# A nanobody against a PadR domain: rings, lysines and an acidic loop

How does a binder cover exposed aromatic rings when charged side chains stand right beside them? Rings offer surface to bury, but burying a neighboring charge without a partner is costly. That was the problem at this site on the N-terminal domain of a PadR transcription regulator from Alphaproteobacteria, where a tryptophan and a tyrosine sat among lysines, next to a loop rich in glutamate.

Target sequence: MVGKTDNDDVLERWISQARKGYFEMLLLARVSAGRAYGYQIVASLKHAPGFESLAEGTVYPVLSRMKKDGLVTAEWVAEETGAPRKYYTITDRGAAALARMRAVWTRMGEVLDAQGDTA

Starting nanobody: QVQLQESGGGLVQAGGSLRLSCAASGSIAGVDFVGWYRQAPGKEREFVATIIKGKPNYYADSVKGRFTISRDNAKNTVYLQMNSLKPEDTAVYYCAVDADPYDPDSSSDIYWGQGTQVTVSS

Structure prediction before any mutation:
């Protein structure tokens, strides 16, 4: 078995903390693109750093908190075939929050880039 | 935390009837989703019937017309009336409710009961 380098440990620790800061934004962004249920949300977010092993069980507590905060609503839908599914839909408050989160995210990127630019 | 206790299962001859009950330890009056699922040996758990708040009751095609779901919010109980039972209805039947109102930290959107065995002999 190949051991990890110190740099791998640093990156893993950083991602573990950083993903807490963007998880809710990514969830809102996914729901903003159209209503979604847990499986769809997980499938969409597995490509983001720190979420490669994301499971539905991790998503539901965050969705519940966002619902309590009024950022999303939830609705059980009986499909024509198959089991009913719980769909999440973004609210106007959620969309406004997401827009502000995106602006903060963009500003963070600009600040980071400026650190490498002495002009 | 909520506890769900199913009862009413047992052995019945084909063509017979059973009524399943699911007693919840907490209020179900505000719960948007209640339902019944079943699992036959070696098969995945499958949807049977559901009550979704504000919508007509919804049934799997295999049980439509034979099974009736109902709820009694005052008794915190969900029922499944099963008529014209067939051997293919043999399974463990599970009560299901929306987890969100009871446990916002739940790793599942559904709270499951322990299950009750239904066996239909030919």
């Amino acid at each position: 078995m190949v051991g990890k380098t110190d740099n791998d440990d640093v990156l893993e620790r950083w991602i573990s903390q950083a993903r807490k800061g963007y998880f809710e934004m990514l969830l809102l962004a996914r729901v903003s693109a159209g209503r979604a249920y847990g499986y769809q949300i997980v499938a969409s977010l597995k490509h983001a750093p720190g979420f490669e092993s994301l499971a539905e069980g991790t998503v539901y507590p965050v969705l519940s908190r966002m619902k309590k905060d009024g950022l999303v609503t939830a609705e059980w839908v009986a499909e024509e075939t198959g089991a009913p599914r719980k769909y999440y839909t973004i609210t106007d408050r959620g969309a406004a929050a997401l827009a502000r989160m995106r602006a903060v995210w963009t500003r963070m990127g600009e600040v980071l880039d400026a650190q490498g630019d002495t002009a | 935390q909520v506890q769900l206790q199913e009862s009413g299962g047992g052995l019945v001859q084909a063509g017979g009837s059973l009524r399943l009950s699911c007693a919840a330890s907490g209020s179900i009056a505000g719960v948007d989703f209640v339902g019944w699922y079943r699992q036959a040996p070696g098969k995945e758990r499958e949807f049977v019937a559901t009550i979704i708040k504000g919508k007509p009751n919804y049934y799997a095609d295999s049980v439509k017309g034979r099974f009736t779901i109902s709820r009694d919010n005052a008794k915190n109980t969900v029922y499944l009336q099963m008529n014209s039972l067939k051997p293919e209805d043999t399974a463990v039947y599970y009560c299901a409710v929306d987890a969100d109102p009871y446990d916002p930290d739940s790793s599942s959107d559904i709270y499951w009961g322990q299950g009750t065995q239904v066996t239909v002999s030919s």

The structures and binding effects described here are model predictions, and experiments might tell a different story. Nanobody residues are numbered sequentially along the chain, without an antibody numbering scheme. Each step applied edits to the incumbent, the best design up to that point.

## CDR3 and the helical flank

Step 1 made the edit S106N in CDR3, where the serine only grazed the target's G57, Y60 and P61. Predicted affinity was lower. The asparagine found no stable partner, and the binder also lost the hydrogen bond from D100 to target S64 and the packing of S107 on target G57. The edit may have unsettled the surrounding loop.

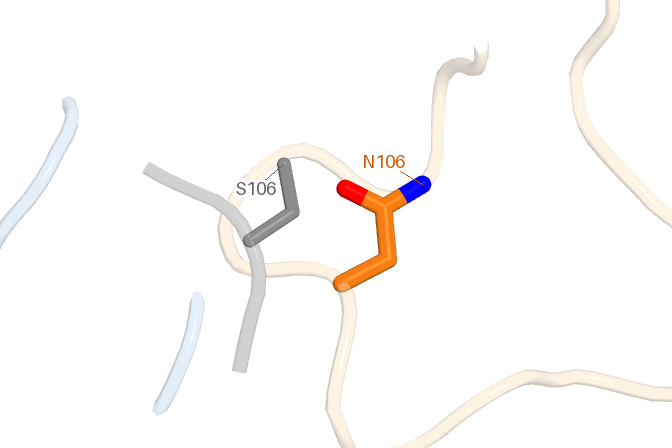
S106N, with no target residue near enough to draw; in the close-ups, old side chains are gray, new ones orange and target residues blue. Dashes in these pictures mark polar contacts in a single prediction; only those that persist from model to model count as bonds in the text.

Step 2 tried D109Y. This CDR3 aspartate hydrogen-bonded to the target's Y60 and lay against both Y60 and W76. The calculation scored it about level with the starting design, which remained the incumbent. The tyrosine gave up the hydrogen bond but covered both rings and reached target K86, while the backbone of binder P104 gained a hydrogen bond to target S64. Extra packing perhaps offset the lost polar contact.

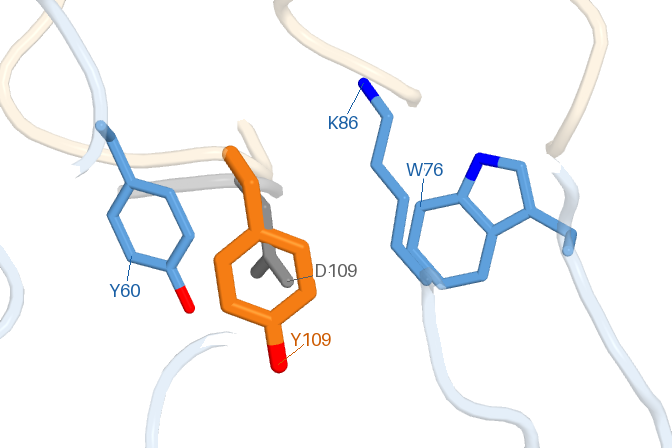
D109Y beside target Y60, W76 and K86.

## Around the target's strands

Step 3 combined D32E, D98N and D109A. In CDR1, D32 brushed the target's W76, and D109 sat against Y60 and W76. CDR3's D98 packed on W76, hydrogen-bonded to it and formed a salt bridge with target K86. The variant came out far behind in the prediction. It had no reliable pose, so new contacts could not be read. Removing two negative charges near a lysine was a plausible cause, though no single edit could be blamed.

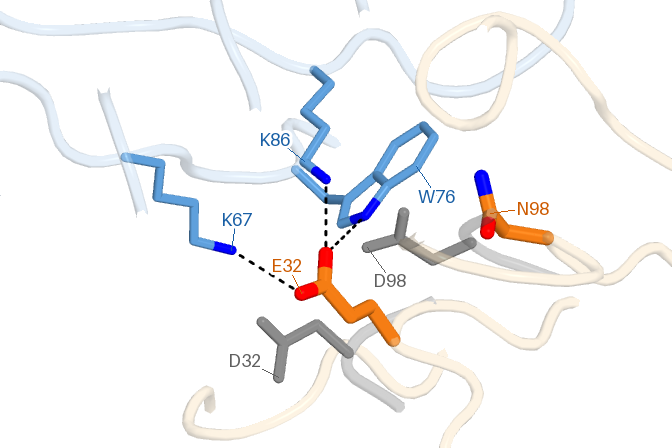
D32E and D98N with target K67, W76 and K86.

Step 4 changed that same partner of W76 and K86 alone, with D98A. This was predicted to impair binding severely, and the complex could no longer be modelled with confidence. Alanine can neither accept a side-chain hydrogen bond from the indole nor pair with the lysine, which suggested that the aspartate anchored the interface by doing both.

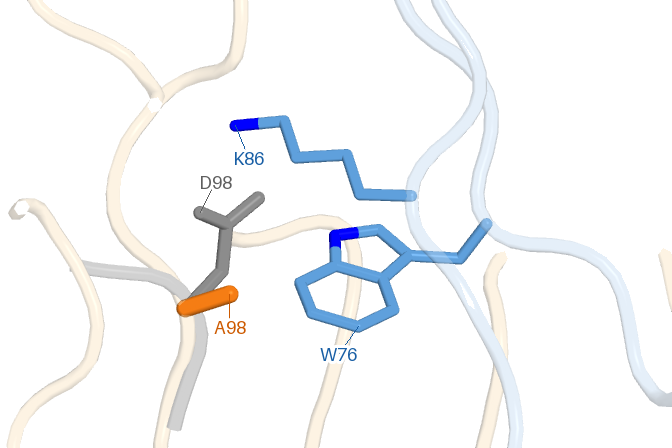
D98A overlaid on the incumbent's pose, with target W76 and K86.

Step 5 brought together I52L, K55L and D105S. In CDR2, I52 rested on the target's W76, A78 and P84, while K55 paired with target E75 and hydrogen-bonded to the W76 backbone. CDR3's D105 only skimmed target P61. The calculation strongly disfavored the set and offered no trustworthy pose. Leucine cannot make either of the lysine's polar contacts, but the altered branching at 52 or the lost charge at 105 might also have mattered.

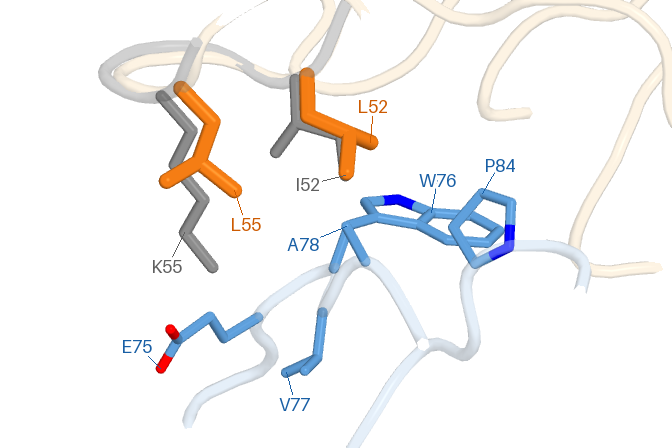
I52L and K55L near target E75, W76, V77, A78 and P84.

Step 6 applied K55R, D98G and D109S, to the binder's partners for target E75, K86 and Y60 respectively, all of which also touched W76. Predicted affinity was far lower, with no convincing placement of the nanobody. Given the result for D98A, losing that carboxylate could have been enough, so little could be learned about the other two edits.

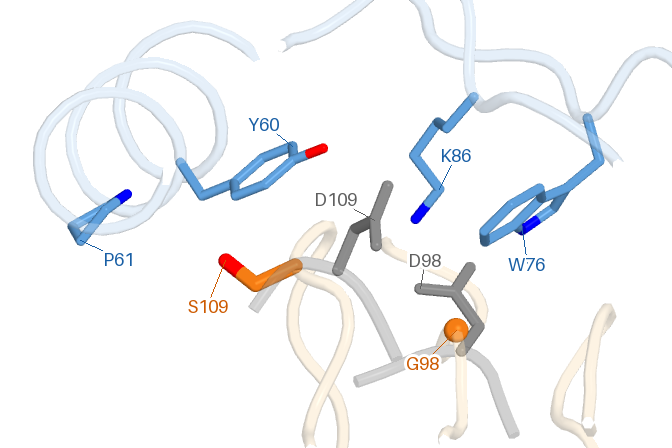
D109S and D98G with target Y60, P61, W76 and K86.

## The acidic loop and the tryptophan's rim

Step 7 was Y58E. This CDR2 tyrosine lay on the target's A78 and P84 and hydrogen-bonded to the backbone at E79 and G82. The variant underperformed badly in silico, and its pose was uncertain. Glutamate probably failed in two ways, removing a ring that fitted the loop and bringing negative charge toward target E79 and E80.

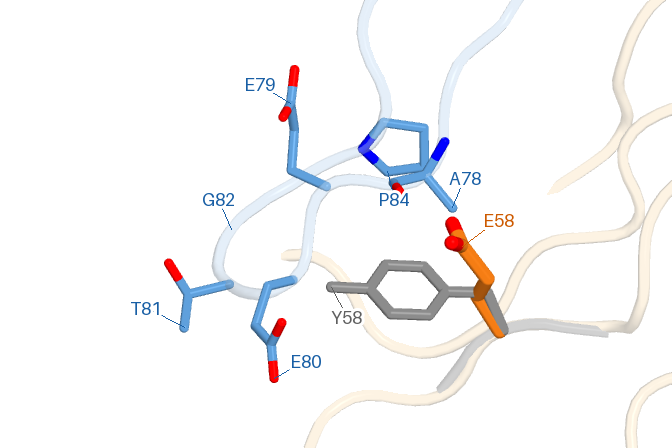
Y58E overlaid on the incumbent's pose, with target A78, E79, E80, T81, G82 and P84.

Step 8 reversed a charge with D32K, at a binder residue that made only glancing contact with target W76. It fell far behind in the prediction and yielded no dependable complex. So light a contact did not explain so large a loss. One possibility was repulsion between the new lysine and the target's own lysines.

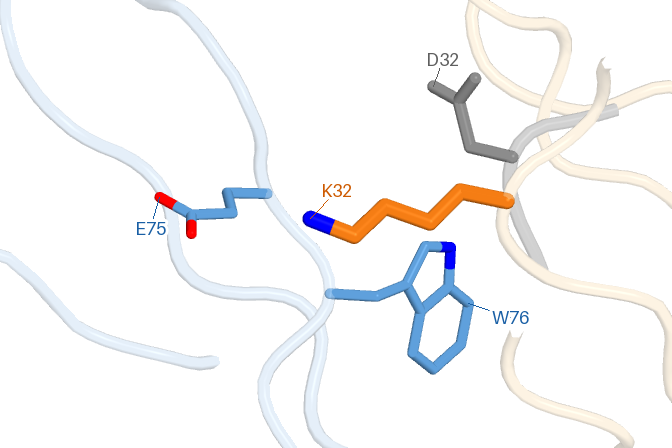
D32K near target E75 and W76.

Step 9 grouped F33I, I52M and D109E. All three original residues touched the target's W76, with F33 also on P84, I52 on A78 and P84, and D109 on Y60. The calculation disfavored this heavily and could not settle on a pose. Each edit kept the residue's general chemistry while altering its shape, so a poor fit around the tryptophan was a reasonable guess.

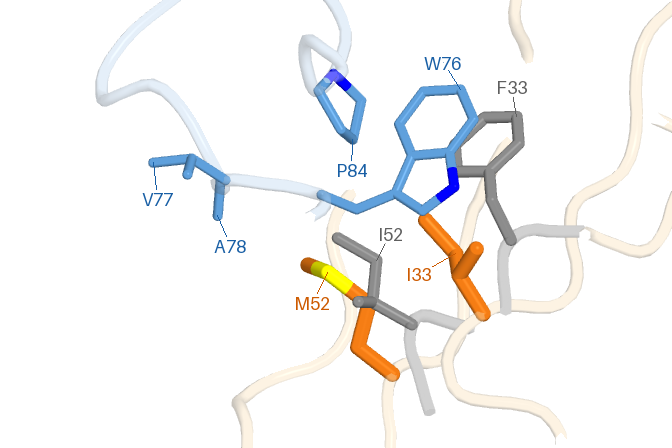
I52M and F33I with target W76, V77, A78 and P84.

Step 10 introduced F33L, D109L and I110L. Again each old residue touched target W76, with F33 also covering P84 and D109 hydrogen-bonding to Y60. This variant outperformed the starting design in silico and became the incumbent. L33 and L110 kept their predecessors' contacts, and L109 packed on target Y60, W76 and K86. The binder's framework residue F47 reached target G82, and its P104 backbone hydrogen-bonded to S64.

Leucine may have suited the rings without the cost of burying a charge. Yet D109Y had made similar contacts for no gain, so the credit belonged to the three edits as a group.

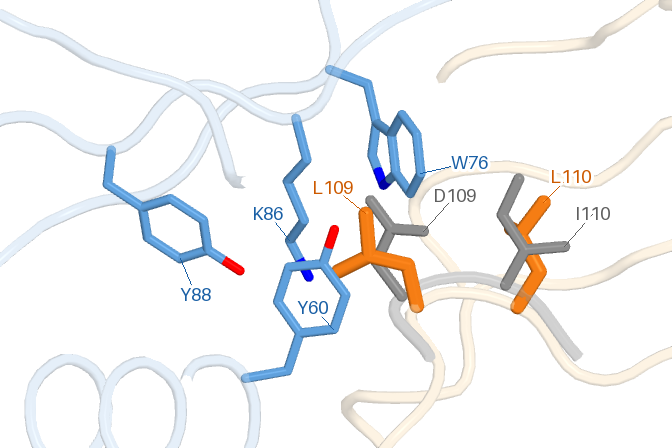
D109L and I110L against target Y60, W76, K86 and Y88.

## CDR3, the lysines and their neighbors

Step 11 added D32E, D98N and D100L to the new incumbent. D32 lay at the edge of target W76, D98 engaged W76 and K86, and D100 hydrogen-bonded to target S64 and formed a salt bridge with K67. Predicted affinity was much lower, and no credible pose emerged. As in step 3, which shared two of these edits, stripping carboxylates from a lysine-rich surface was the likely trouble.

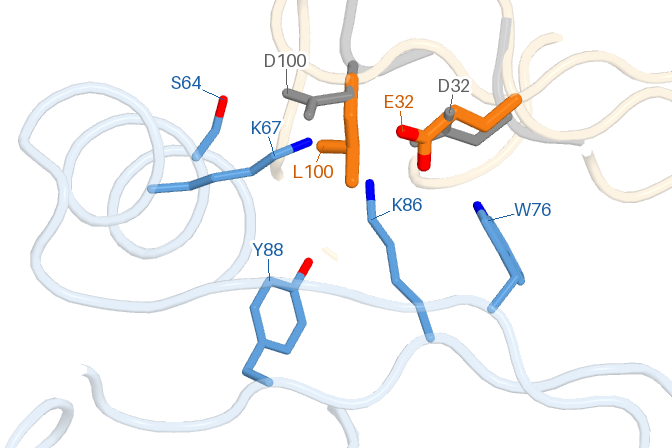
D100L and D32E overlaid on the incumbent's pose, with target S64, K67, W76, K86 and Y88.

Step 12 made P101S, at a CDR3 proline with no lasting contact to the target. The edit was predicted to improve binding and was carried forward. The serine made no steady contact either, but the loop's other contacts shifted. Binder D105 gained a salt bridge with target K68, S107 moved from target G57 to P61, and D100 and P104 lost their hydrogen bonds to target S64. Releasing proline's backbone constraint may have let CDR3 settle differently along the helix.

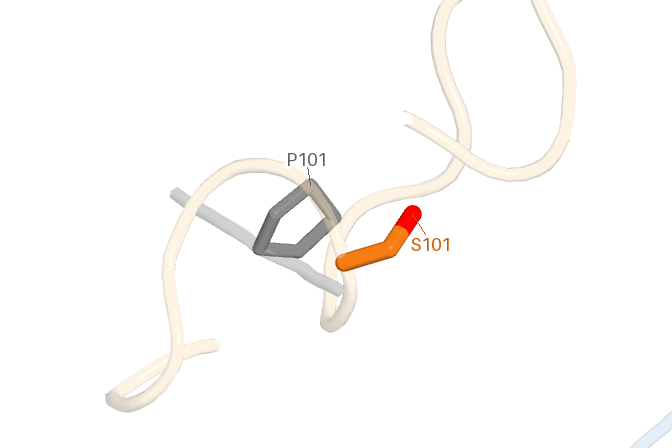
P101S, with no target residue close enough to be drawn.

Step 13 tested K55R, Y58N and L109D. K55 held the target's E75 and W76 backbone, Y58 lined the loop from A78 to P84, and L109 covered Y60, W76 and K86. The variant came out behind in the prediction. Arginine kept the salt bridge but lost the backbone bond, asparagine touched only A78, and aspartate regained the Y60 hydrogen bond while leaving K86. Binder D105 also lost target K68, as D100 and S107 returned to S64 and G57. A thinner CDR2 contact with the loop probably contributed, though the edits could not be separated.

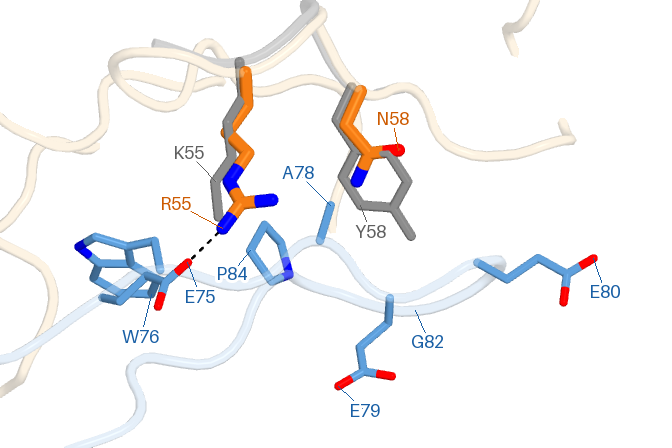
Y58N and K55R with target E75, W76, A78, E79, G82 and P84.

Step 14 was D98F, replacing the aspartate that linked target W76 and K86. It was strongly disfavored by the calculation, leaving the binding mode unresolved. A large ring rescued this position no better than a small methyl group had, consistent with a need for the carboxylate.

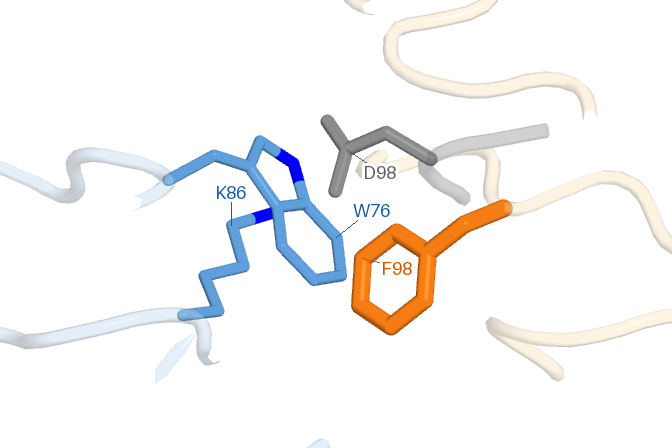
D98F beside target W76 and K86.

## The edge at P61 and Y60

Step 15 tried S107M, where the binder's serine rested on target P61. Predicted affinity was essentially unchanged, and the incumbent stayed. Methionine touched the same proline and gained no other partner.

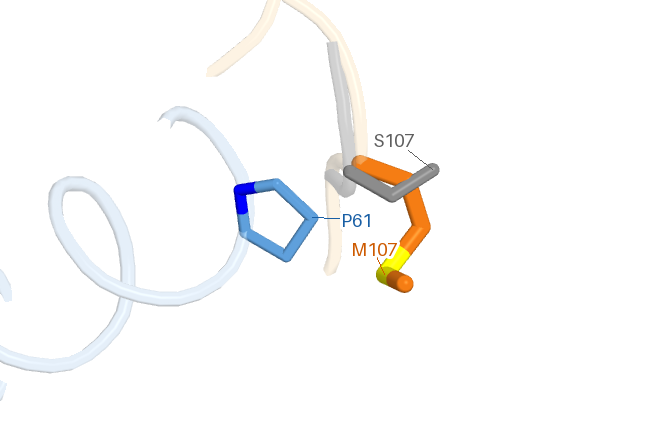
S107M next to target P61.

Step 16 put a ring at that same contact with P61, through S107F. It finished about even in silico and was not kept. Aromatic rings often stack well on proline, but phenylalanine simply retained the existing contact. The position was probably too peripheral for added bulk to pay.

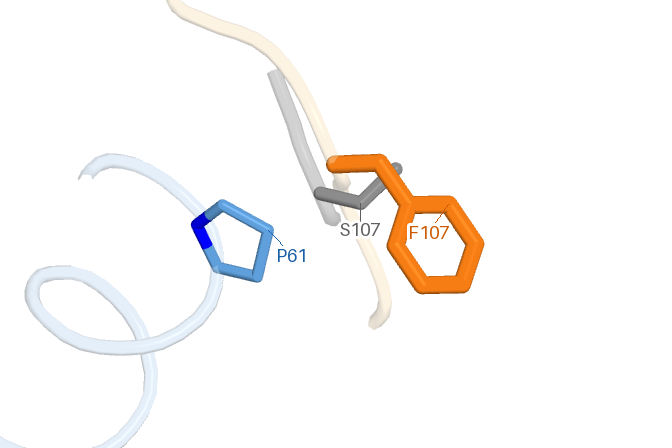
S107F next to target P61.

Step 17 combined L33M, S108R and L109D. L33 packed on the target's W76 and P84, S108 grazed Y60, and L109 covered Y60, W76 and K86. The variant underperformed the incumbent in silico. Methionine kept only W76, arginine still hardly met Y60, and aspartate packed on Y60 alone. Binder Y58 gained a hydrogen bond to the target's E80 backbone, but both it and I52 lost P84, and F47 lost G82. The loss of packing around W76 and P84 offered a likely explanation.

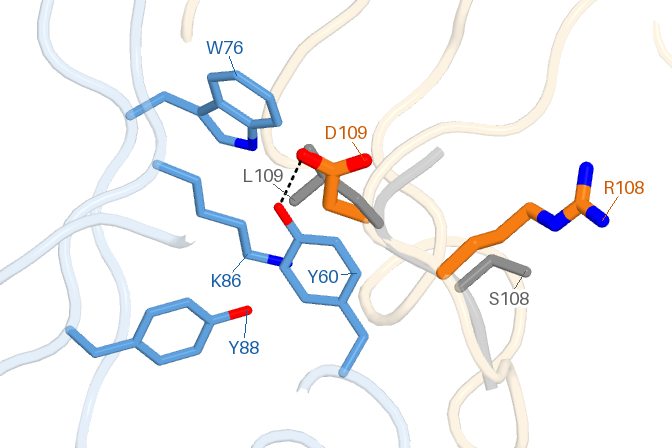
L109D and S108R with target Y60, W76, K86 and Y88.

## What this target wants

The best design came from step 12 and carried F33L, P101S, D109L and I110L. Its predicted affinity was far higher than that of the start, and its interface was modelled with confidence.

Final nanobody: QVQLQESGGGLVQAGGSLRLSCAASGSIAGVDLVGWYRQAPGKEREFVATIIKGKPNYYADSVKGRFTISRDNAKNTVYLQMNSLKPEDTAVYYCAVDADSYDPDSSSLLYWGQGTQVTVSS

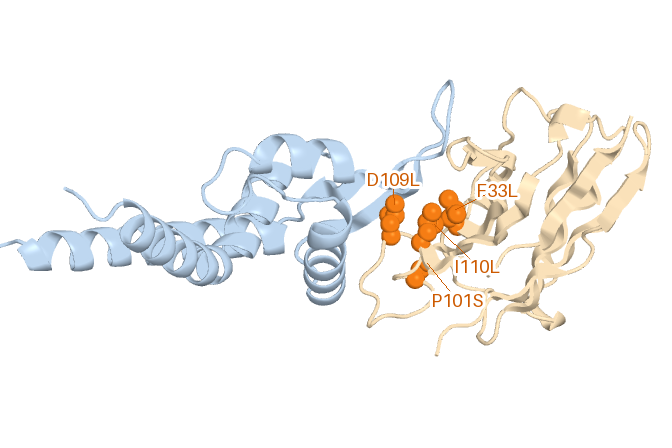
The whole final complex, with the target in pale blue, the binder in pale orange and side chains that differ from the start as orange spheres.

The predictions favored a nonpolar collar around the target's W76 and P84, with aspartates facing its lysines. Binder L33, I52, L109 and L110 surrounded the tryptophan, while F47, T50 and Y58 helped cover the proline. The three leucines were supported only as a set. D98 had the clearest individual support, joining target W76 to K86. In the final model, binder D32 paired with target K67, D100 with K67 and K86, and D105 with K68.

In CDR2, the calculations favored keeping tyrosine at 58 to pack on the target's loop and bond to its backbone. K55 paired with target E75, although it was never edited alone. In CDR3, serine was preferred to proline at 101 and to asparagine at 106, while extra bulk at 107 brought no benefit. The changes to avoid, by these predictions, were removing the carboxylate at 98, placing a lysine at 32, and swapping the ring at 58 for an acid.